# Substitutions in a nanobody against a phage head-tail joining protein

The target is a phage head-tail joining protein domain-containing protein.

Target sequence: MADLLRQGAQWLEQQRTTCCSSPVAYRRPPDSVTVNATYGKTDVEMADESGLTVRSHVTDFLILASELGFGPKQGDQIVADGRVYEVIYLAGEGPWRWSDPYRTTFRIHTKDTTPQSEP

Starting nanobody, numbered sequentially along the chain: QVQLVESGGGLVQAGGSLRLSCAASGFTVSTSYVGWYRQAPGKEREFVAAIFGRFGDTYYADSVKGRFTISRDNAKNTVYLQMNSLKPEDTAVYYCAVLLPVSPGSPEYGLYWGQGTQVTVSS

Computed backbone of the complex, before any changes:
């Protein structure tokens, strides 16, 4: 009984993070599914052309594994807020990492690859 | 009503094997996220393995990769954990859990837990 009550509190706190999400289109052509996602970011360090270390960010999308229904892969696309993001491989982590200790939520690393529109 | 009933736990010598079963009702395992978790005395509950989605994608904790295999039988609505090469460190209460909406149509999800089954690995 005590474990169930403690589990309920942990579950509620964990799921409250995901309730601030909005729908996005997750694409792996020819397939597309609409899932709820939350924006996040992951800090990365890169070298510029002169070899200096520069701190930057990648855009993350947090998506419940149960909503997505499969593991994310490099090259998948997420369409959100009129923009197209591509799932990328982040050194040391791959295309995603678990967002939570119970491993229910993917944190998916992306870059904005939105095409320039043509009138 | 969602129910998860674990079975198959017991006492086994190190190096031995056990198969745990999680009989599910109130939801369909073939379209759900179902995971195995474990809790050793004095420790927090930790992830062991999960199977989900129509393709049956699987993920494992690093500590069990190569030794444990999660699987499901969609006709019996049951998820299994085959545990091989057991170590004393695997001693714990094992729980299965399903990730479902709090209510139909809700954007909020919760883990719904079984009652657990004890696994004890003697050296």
């Amino acid at each position: 009984m005590a474990d169930l009550l403690r589990q309920g509190a942990q579950w509620l706190e964990q799921q409250r993070t995901t309730c601030c999400s909005s729908p996005v289109a997750y694409r792996r052509p020819p397939d597309s599914v609409t899932v709820n996602a939350t924006y996040g970011k992951t800090d990365v360090e890169m070298a510029d052309e002169s070899g200096l270390t520069v701190r930057s960010h990648v855009t993350d999308f947090l998506i419940l594994a149960s909503e997505l229904g499969f593991g994310p892969k490099q090259g998948d696309q997420i369409v959100a807020d009129g923009r197209v993001y591509e799932v990328i491989y982040l050194a040391g982590e791959g295309p995603w990492r678990w967002s939570d200790p119970y491993r229910t939520t993917f944190r998916i690393h992306t870059k904005d690859t939105t095409p320039q529109s043509e009138p | 009503q969602v129910q998860l009933v674990e079975s198959g736990g017991g006492l086994v010598q190190a190096g031995g094997s056990l198969r745990l079963s999680c009989a599910a009702s109130g939801f369909t395992v073939s379209t759900s996220y179902v995971g195995w978790y474990r809790q050793a005395p004095g420790k927090e509950r930790e992830f062991v393995a999960a199977i989900f989605g129509r393709f049956g994608d699987t993920y494992y904790a690093d500590s069990v990769k190569g030794r444990f295999t999660i699987s499901r039988d969609n006709a019996k609505n049951t998820v299994y954990l085959q545990m091989n090469s057991l170590k004393p460190e695997d001693t714990a209460v094992y729980y299965c859990a399903v990730l479902l909406p709090v209510s139909p149509g809700s954007p909020e999800y919760g883990l719904y837990w079984g009652q657990g089954t004890q696994v004890t690995v003697s050296s």

All structures and binding changes described here were predicted computationally rather than observed.

## Aspartate 57 to lysine and leucine 111 to tryptophan

As far as predicted binding went, these two nanobody substitutions were highly detrimental, and the starting sequence remained the working design. Asp57 in CDR2 had rested against target Phe70 and hydrogen-bonded to the Gly71 backbone, while Leu111 in CDR3 had fitted against target Tyr102 and Thr104. The candidate could not be placed reliably. Either the charge reversal or the bulky indole might have been responsible.

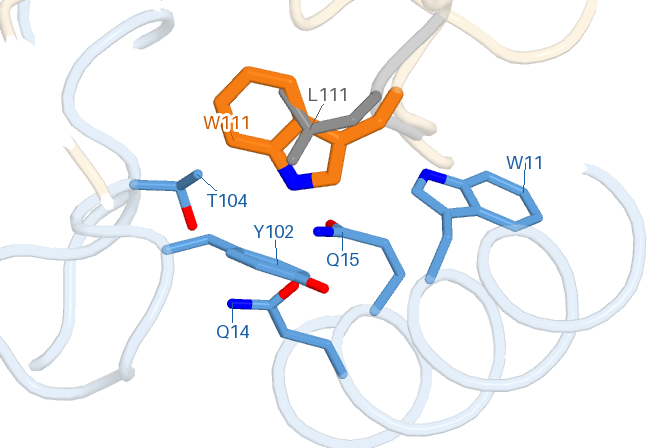
Leucine 111 to tryptophan, overlaid on the earlier pose near target Tyr102 and Thr104, with the old side chain gray, the new one orange and target residues blue. Throughout, dashed lines are the polar contacts of just the one model drawn; the text counts only contacts that most of the models share.

## Tyrosine 109 to histidine and glycine 110 to phenylalanine

The predicted outcome of this CDR3 pair was a gain in binding, and the candidate became the working design. His109 kept the tyrosine's contact with target Leu64 but lost that with Glu67. Phe110 found no stable partner, and binder Leu99 lost touch with target Ser66. These contacts did not explain the gain.

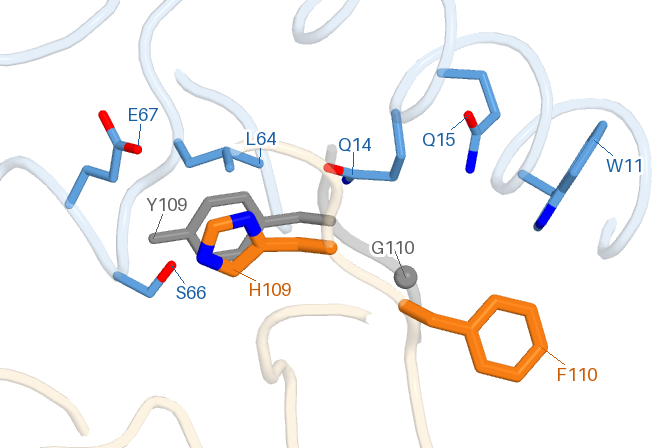
Tyrosine 109 to histidine and glycine 110 to phenylalanine, with target Trp11, Gln15, Leu64 and Glu67.

## Phenylalanine 52 to tyrosine and glycine 53 to glutamate

In simulations of the complex, this CDR2 variant bound far less favorably than the working design and was set aside. Phe52 had occupied a largely nonpolar patch formed by target Ala65, Gly69, Phe70 and Phe106, with Gly53 grazing Gly69. No dependable binding geometry emerged. Burying a hydroxyl or a carboxylate there may have been costly.

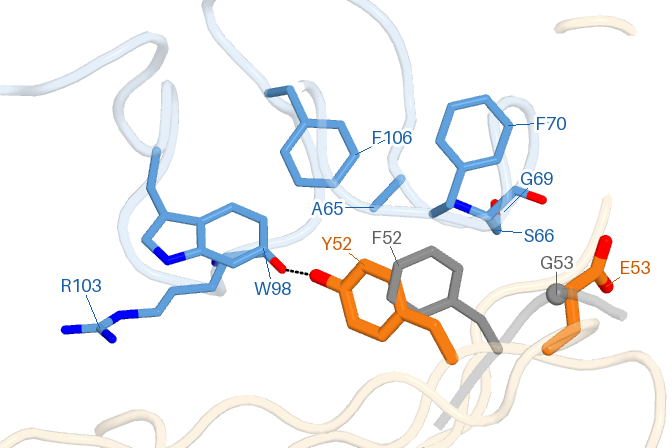
Phenylalanine 52 to tyrosine and glycine 53 to glutamate, with target Ala65, Gly69, Phe70 and Phe106.

## Glutamate 108 to serine, histidine 109 to leucine and phenylalanine 110 to leucine

Applied to the working design, these CDR3 substitutions strongly disfavored predicted binding and were dropped. Ser108 exchanged packing against target Thr18 for a hydrogen bond to Gln15. Both leucines formed backbone hydrogen bonds to target Gln14, and Leu109 still touched Leu64. Binder Tyr59 also gained a bond to the target Gly71 backbone. However, binder Tyr33 lost target Ala65 and Ser66, and binder Phe52 lost target Phe70. The lost packing may have outweighed the new bonds.

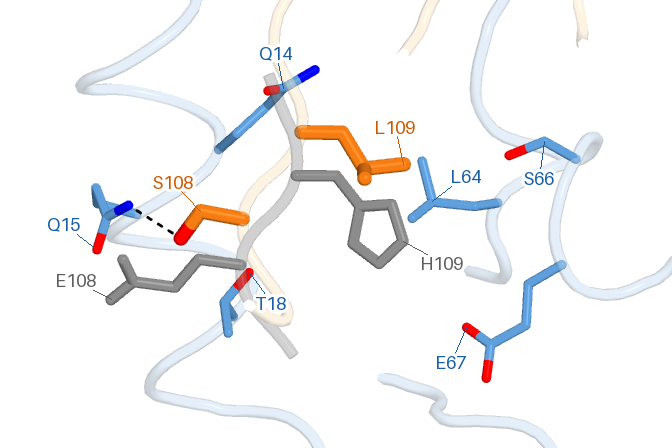
Histidine 109 to leucine and glutamate 108 to serine, with target Gln14, Gln15, Thr18 and Leu64.

## Tyrosine 59 to tryptophan and histidine 109 to tryptophan

The modelled consequence was greatly weakened binding, so neither substitution was kept. Tyr59 in CDR2 had nestled against target Trp96, Trp98 and Phe106, and binder His109 against target Leu64. The candidate had no trustworthy pose. Although tryptophan can suit aromatic surroundings, its fused rings may have fitted poorly at either site.

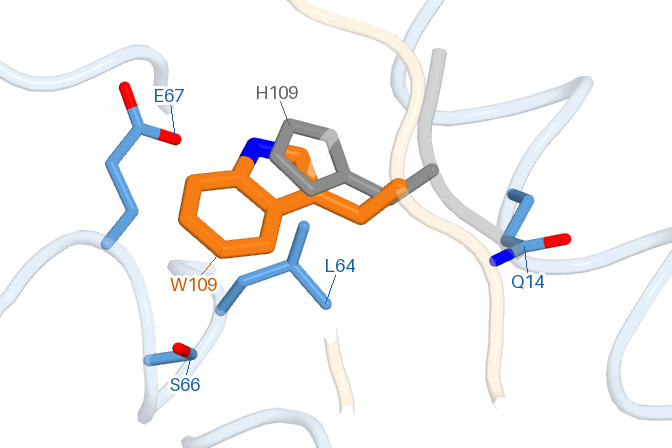
Histidine 109 to tryptophan, with target Leu64, Ser66 and Glu67.

## Phenylalanine 52 to valine and phenylalanine 110 to glycine

For predicted binding, this pair was beneficial, and it joined His109 in the working design. The shorter Val52 still touched target Ala65 and Gly69 but no longer reached Phe70 or Phe106. The restored Gly110, like the phenylalanine, made no lasting contact. Binder Tyr33 gained a hydrogen bond to the target Tyr102 backbone, which may have helped. Position 52 evidently did not require a ring.

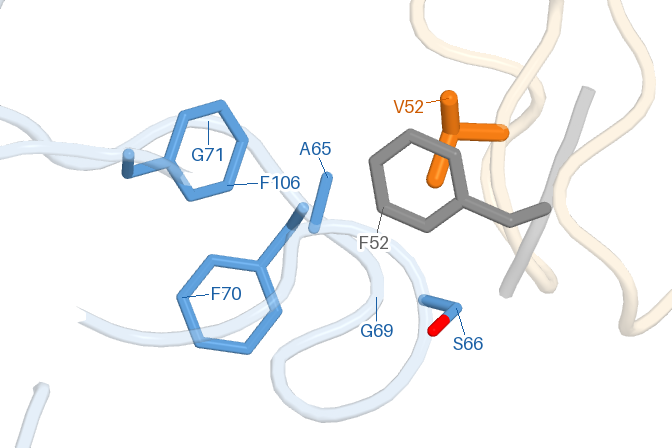
Phenylalanine 52 to valine, with target Ala65, Gly69, Phe70 and Phe106.

## Arginine 54 to histidine and tyrosine 59 to valine

The computed outcome of these CDR2 substitutions was a large loss of binding, and the working design stood. Arg54 had only brushed target Gly69, whereas Tyr59 had both met the target's aromatic cluster and hydrogen-bonded to its Gly71 backbone. The new complex was too uncertain to interpret. Valine, with neither ring nor hydroxyl, seemed the likelier cause.

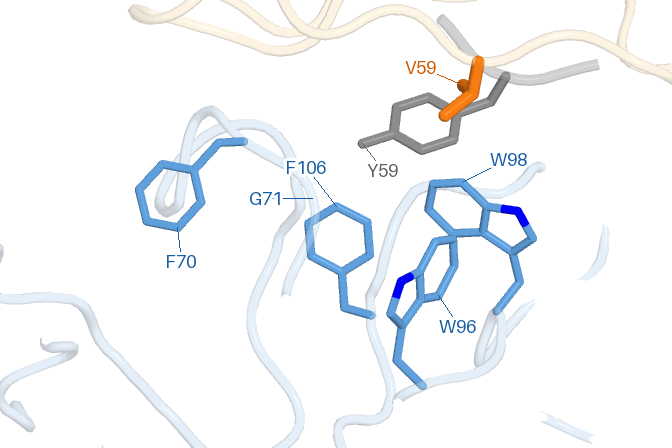
Tyrosine 59 to valine, with target Gly71, Trp96, Trp98 and Phe106.

## Tyrosine 59 to glycine, glutamate 108 to asparagine and leucine 111 to phenylalanine

In simulations, this candidate bound much less favorably than the working design and was discarded. Gly59 gave up all the tyrosine's contacts, and Asn108 lost a faint contact with target Gln15, while Phe111 preserved packing against target Tyr102 and Thr104. The nanobody shifted, bringing its Asp57 against target Phe70 and Gly71 and letting its His109 hydrogen-bond to Ser66. Binder Tyr33 lost its bond to target Tyr102 and its contact with Thr104. Uncovering the aromatic cluster probably contributed to the decline.

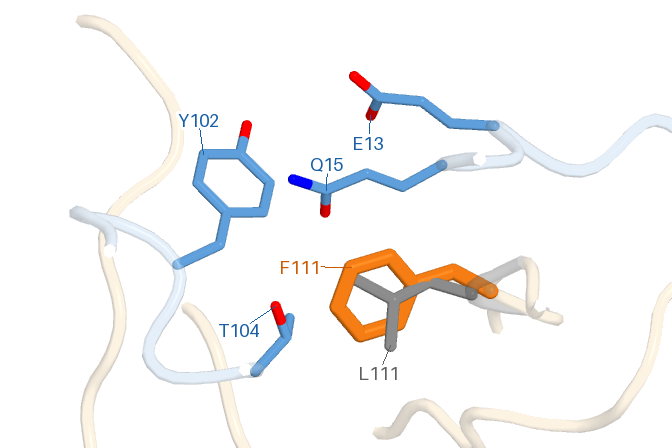
Leucine 111 to phenylalanine, with the old binder overlaid on the new pose beside target Tyr102 and Thr104.

## Tyrosine 33 to alanine, valine 52 to alanine and aspartate 57 to threonine

Introduced together, these substitutions heavily disfavored modelled binding and were not retained. Tyr33 in CDR1 had packed against target Ala65, Ser66 and Thr104 and hydrogen-bonded to the Tyr102 and Arg103 backbones. Binder Val52 had also touched Ala65, and Asp57 had bonded to target Gly71. No credible pose remained, perhaps because two alanines left too little surface against the target.

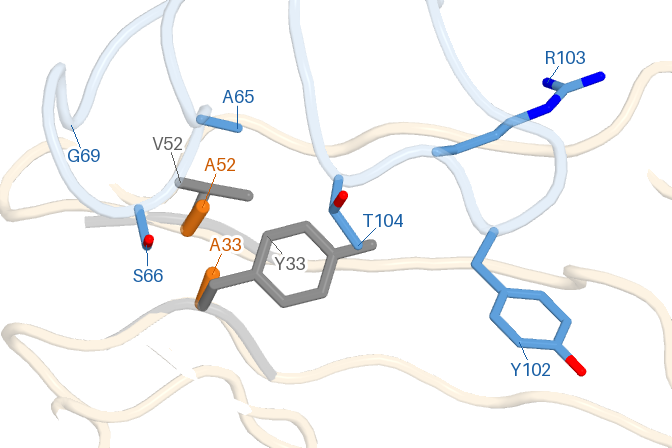
Tyrosine 33 to alanine and valine 52 to alanine, overlaid on the earlier pose near target Ala65, Ser66, Gly69 and Thr104.

## Valine 102 to isoleucine and serine 106 to proline

The predicted consequence of this CDR3 pair was weakened binding, and the working design was unchanged. Neither original residue had engaged the target consistently. In a shifted pose, Ile102 leaned on target Gln14 and Pro106 grazed it. The added contact did not explain the loss, although proline might have constrained the loop unfavorably.

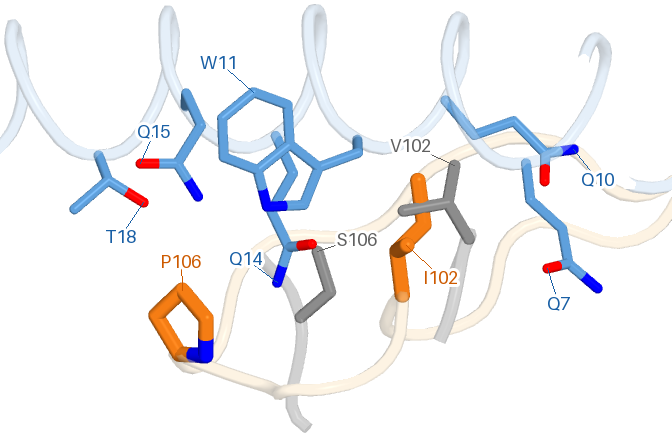
Valine 102 to isoleucine and serine 106 to proline, with target Trp11, Gln14 and Gln15.

## Tyrosine 59 to leucine, valine 102 to leucine and serine 106 to tyrosine

Where predicted binding was concerned, this combination was severely detrimental and was not adopted. Its pose was unresolved. Binder positions 102 and 106 had had no stable contacts to lose, but leucine lacked the ring and hydroxyl that Tyr59 had offered the target's aromatic cluster and Gly71. Nonpolar character alone appeared insufficient at 59, though the CDR3 changes could also have interfered.

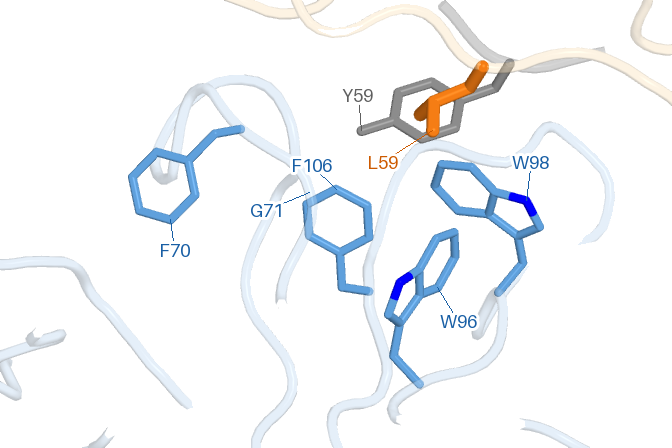
Tyrosine 59 to leucine, with target Gly71, Trp96, Trp98 and Phe106.

## Valine 52 to tyrosine, aspartate 57 to methionine and proline 107 to leucine

The modelled outcome was a steep loss of binding, so the candidate was set aside. The original residues had contacted target Ala65 and Gly69 from position 52, Gly71 from 57, and Asn36 from 107 in CDR3. The variant had no reliable placement. Tyrosine again may have been too polar or too long at 52, while methionine removed a good hydrogen-bond acceptor.

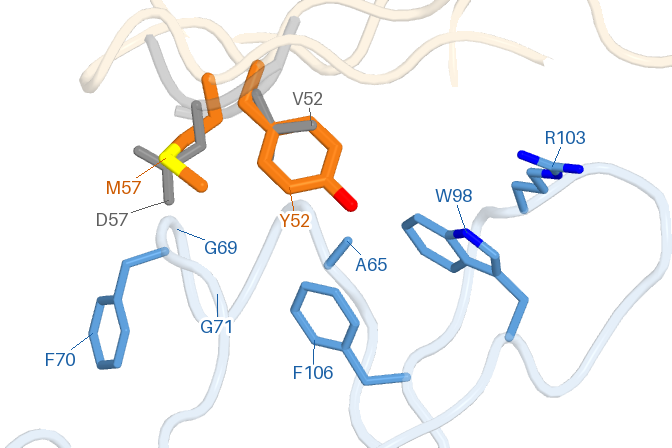
Valine 52 to tyrosine and aspartate 57 to methionine, with target Ala65, Gly69, Phe70 and Gly71.

## Tyrosine 33 to leucine and aspartate 57 to asparagine

The simulated variant bound far less favorably than the working design and was dropped. Its position on the target was uncertain. Leucine could not supply side-chain hydrogen bonds to the target Tyr102 and Arg103 backbones as tyrosine could. Asparagine kept aspartate's shape near target Gly71 but removed its charge. The two effects could not be separated.

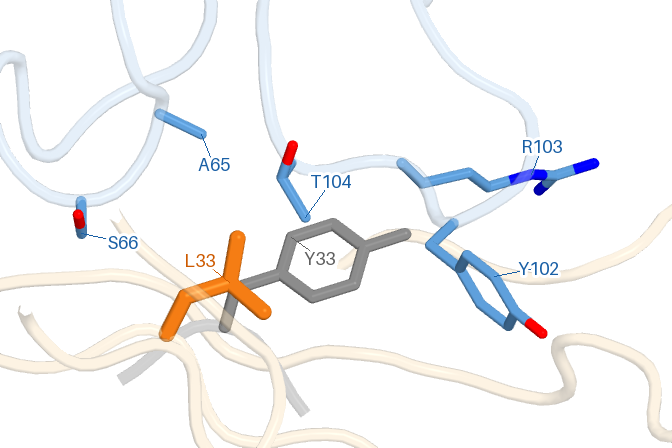
Tyrosine 33 to leucine, with target Ala65, Ser66, Tyr102, Arg103 and Thr104.

## Tyrosine 33 to asparagine and glutamate 108 to arginine

Applied to the working design, this pair sharply disfavored predicted binding and was not kept. No convincing complex emerged. Binder Glu108 had made only glancing contact with target Gln15, so losing Tyr33 seemed more important, although the charge reversal could have mattered. Asparagine could hydrogen-bond but probably lacked the ring's reach and packing surface.

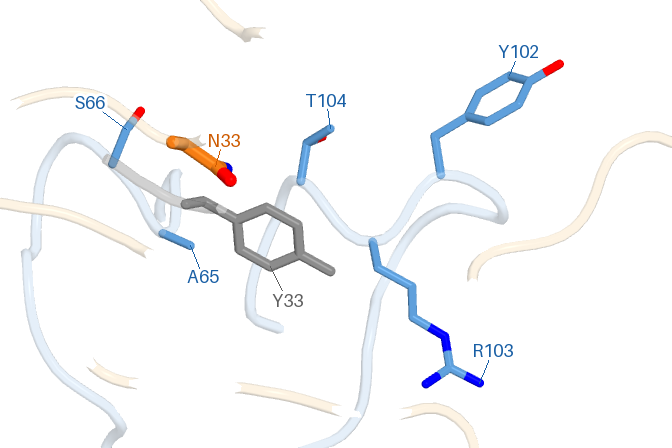
Tyrosine 33 to asparagine, with target Ala65, Ser66, Tyr102, Arg103 and Thr104.

## Valine 52 to leucine, glutamate 108 to glutamine and glycine 110 to serine

The computed consequence was strengthened binding, and all three substitutions entered the working design. Leu52 kept target Ala65 and Gly69 and reached Phe70 and Phe106, which valine had missed. Gln108 moved from skimming target Gln15 to packing against Gln14, to which the new Ser110 hydrogen-bonded.

The pose shifted, bringing framework Glu44 against target Asp3. Binder Arg45 and Pro107 gained backbone hydrogen bonds to target Asp3 and Thr17, respectively, while binder Tyr33 lost its Tyr102 bond and Thr104 contact. Fuller nonpolar packing and new polar contacts plausibly contributed together.

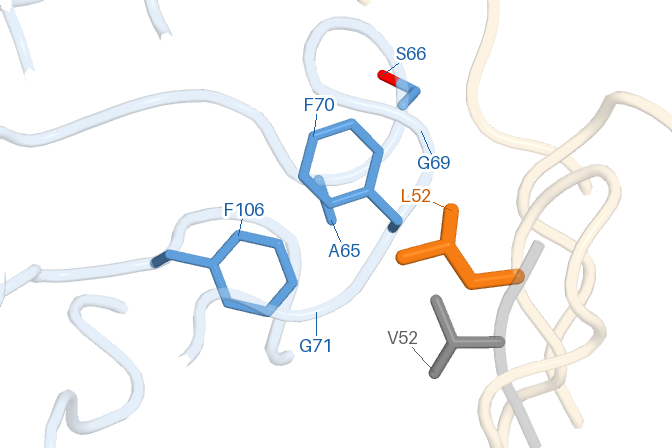
Valine 52 to leucine, with target Ala65, Gly69, Phe70 and Phe106.

## The resulting design

This candidate was the best overall, carrying Leu52, Gln108, His109 and Ser110. It was predicted to bind far better than the starting nanobody, with a confidently modelled interface.

Final sequence: QVQLVESGGGLVQAGGSLRLSCAASGFTVSTSYVGWYRQAPGKEREFVAAILGRFGDTYYADSVKGRFTISRDNAKNTVYLQMNSLKPEDTAVYYCAVLLPVSPGSPQHSLYWGQGTQVTVSS

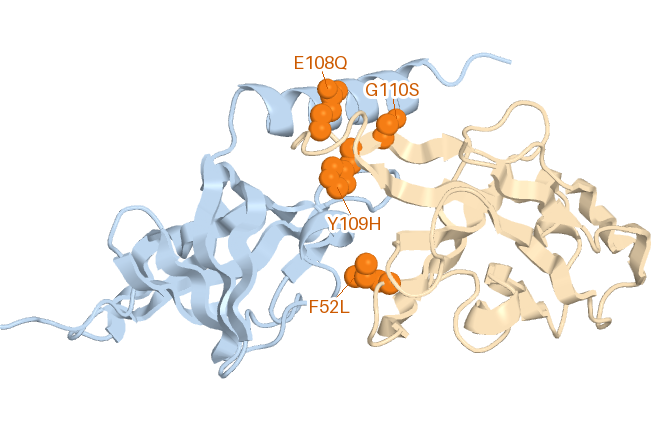
The whole final complex, with the target pale blue, the binder pale orange and side chains differing from the start as orange spheres.

## What the predictions favored

The predictions favored keeping binder Tyr33 against target Ala65, Ser66 and the Arg103 backbone, and Tyr59 against target Trp96, Trp98, Phe106 and the Gly71 backbone. Both sites appeared to suit a ring that could also hydrogen-bond. Between them, position 52 suited a nonpolar side chain, with leucine in the best design, and Asp57 supplied another bond to Gly71.

Target Tyr102 was met by framework Tyr37 and Trp113 and by CDR3 Leu111, and target Arg103 by framework Phe47. Framework Glu44 formed a salt bridge with target Arg6, despite the nearby like charge of Asp3. In CDR3, the best design placed neutral polar residues at 108 and 110 beside target Gln14, and His109 against target Leu64, Ser66 and Glu67, hydrogen-bonded to Ser66.

The predictions argued against replacing binder Tyr33, Asp57 or Tyr59, putting tyrosine at 52, or adding peripheral hydrogen bonds at the expense of central packing. Because every candidate combined substitutions, these preferences remained inferences rather than isolated effects.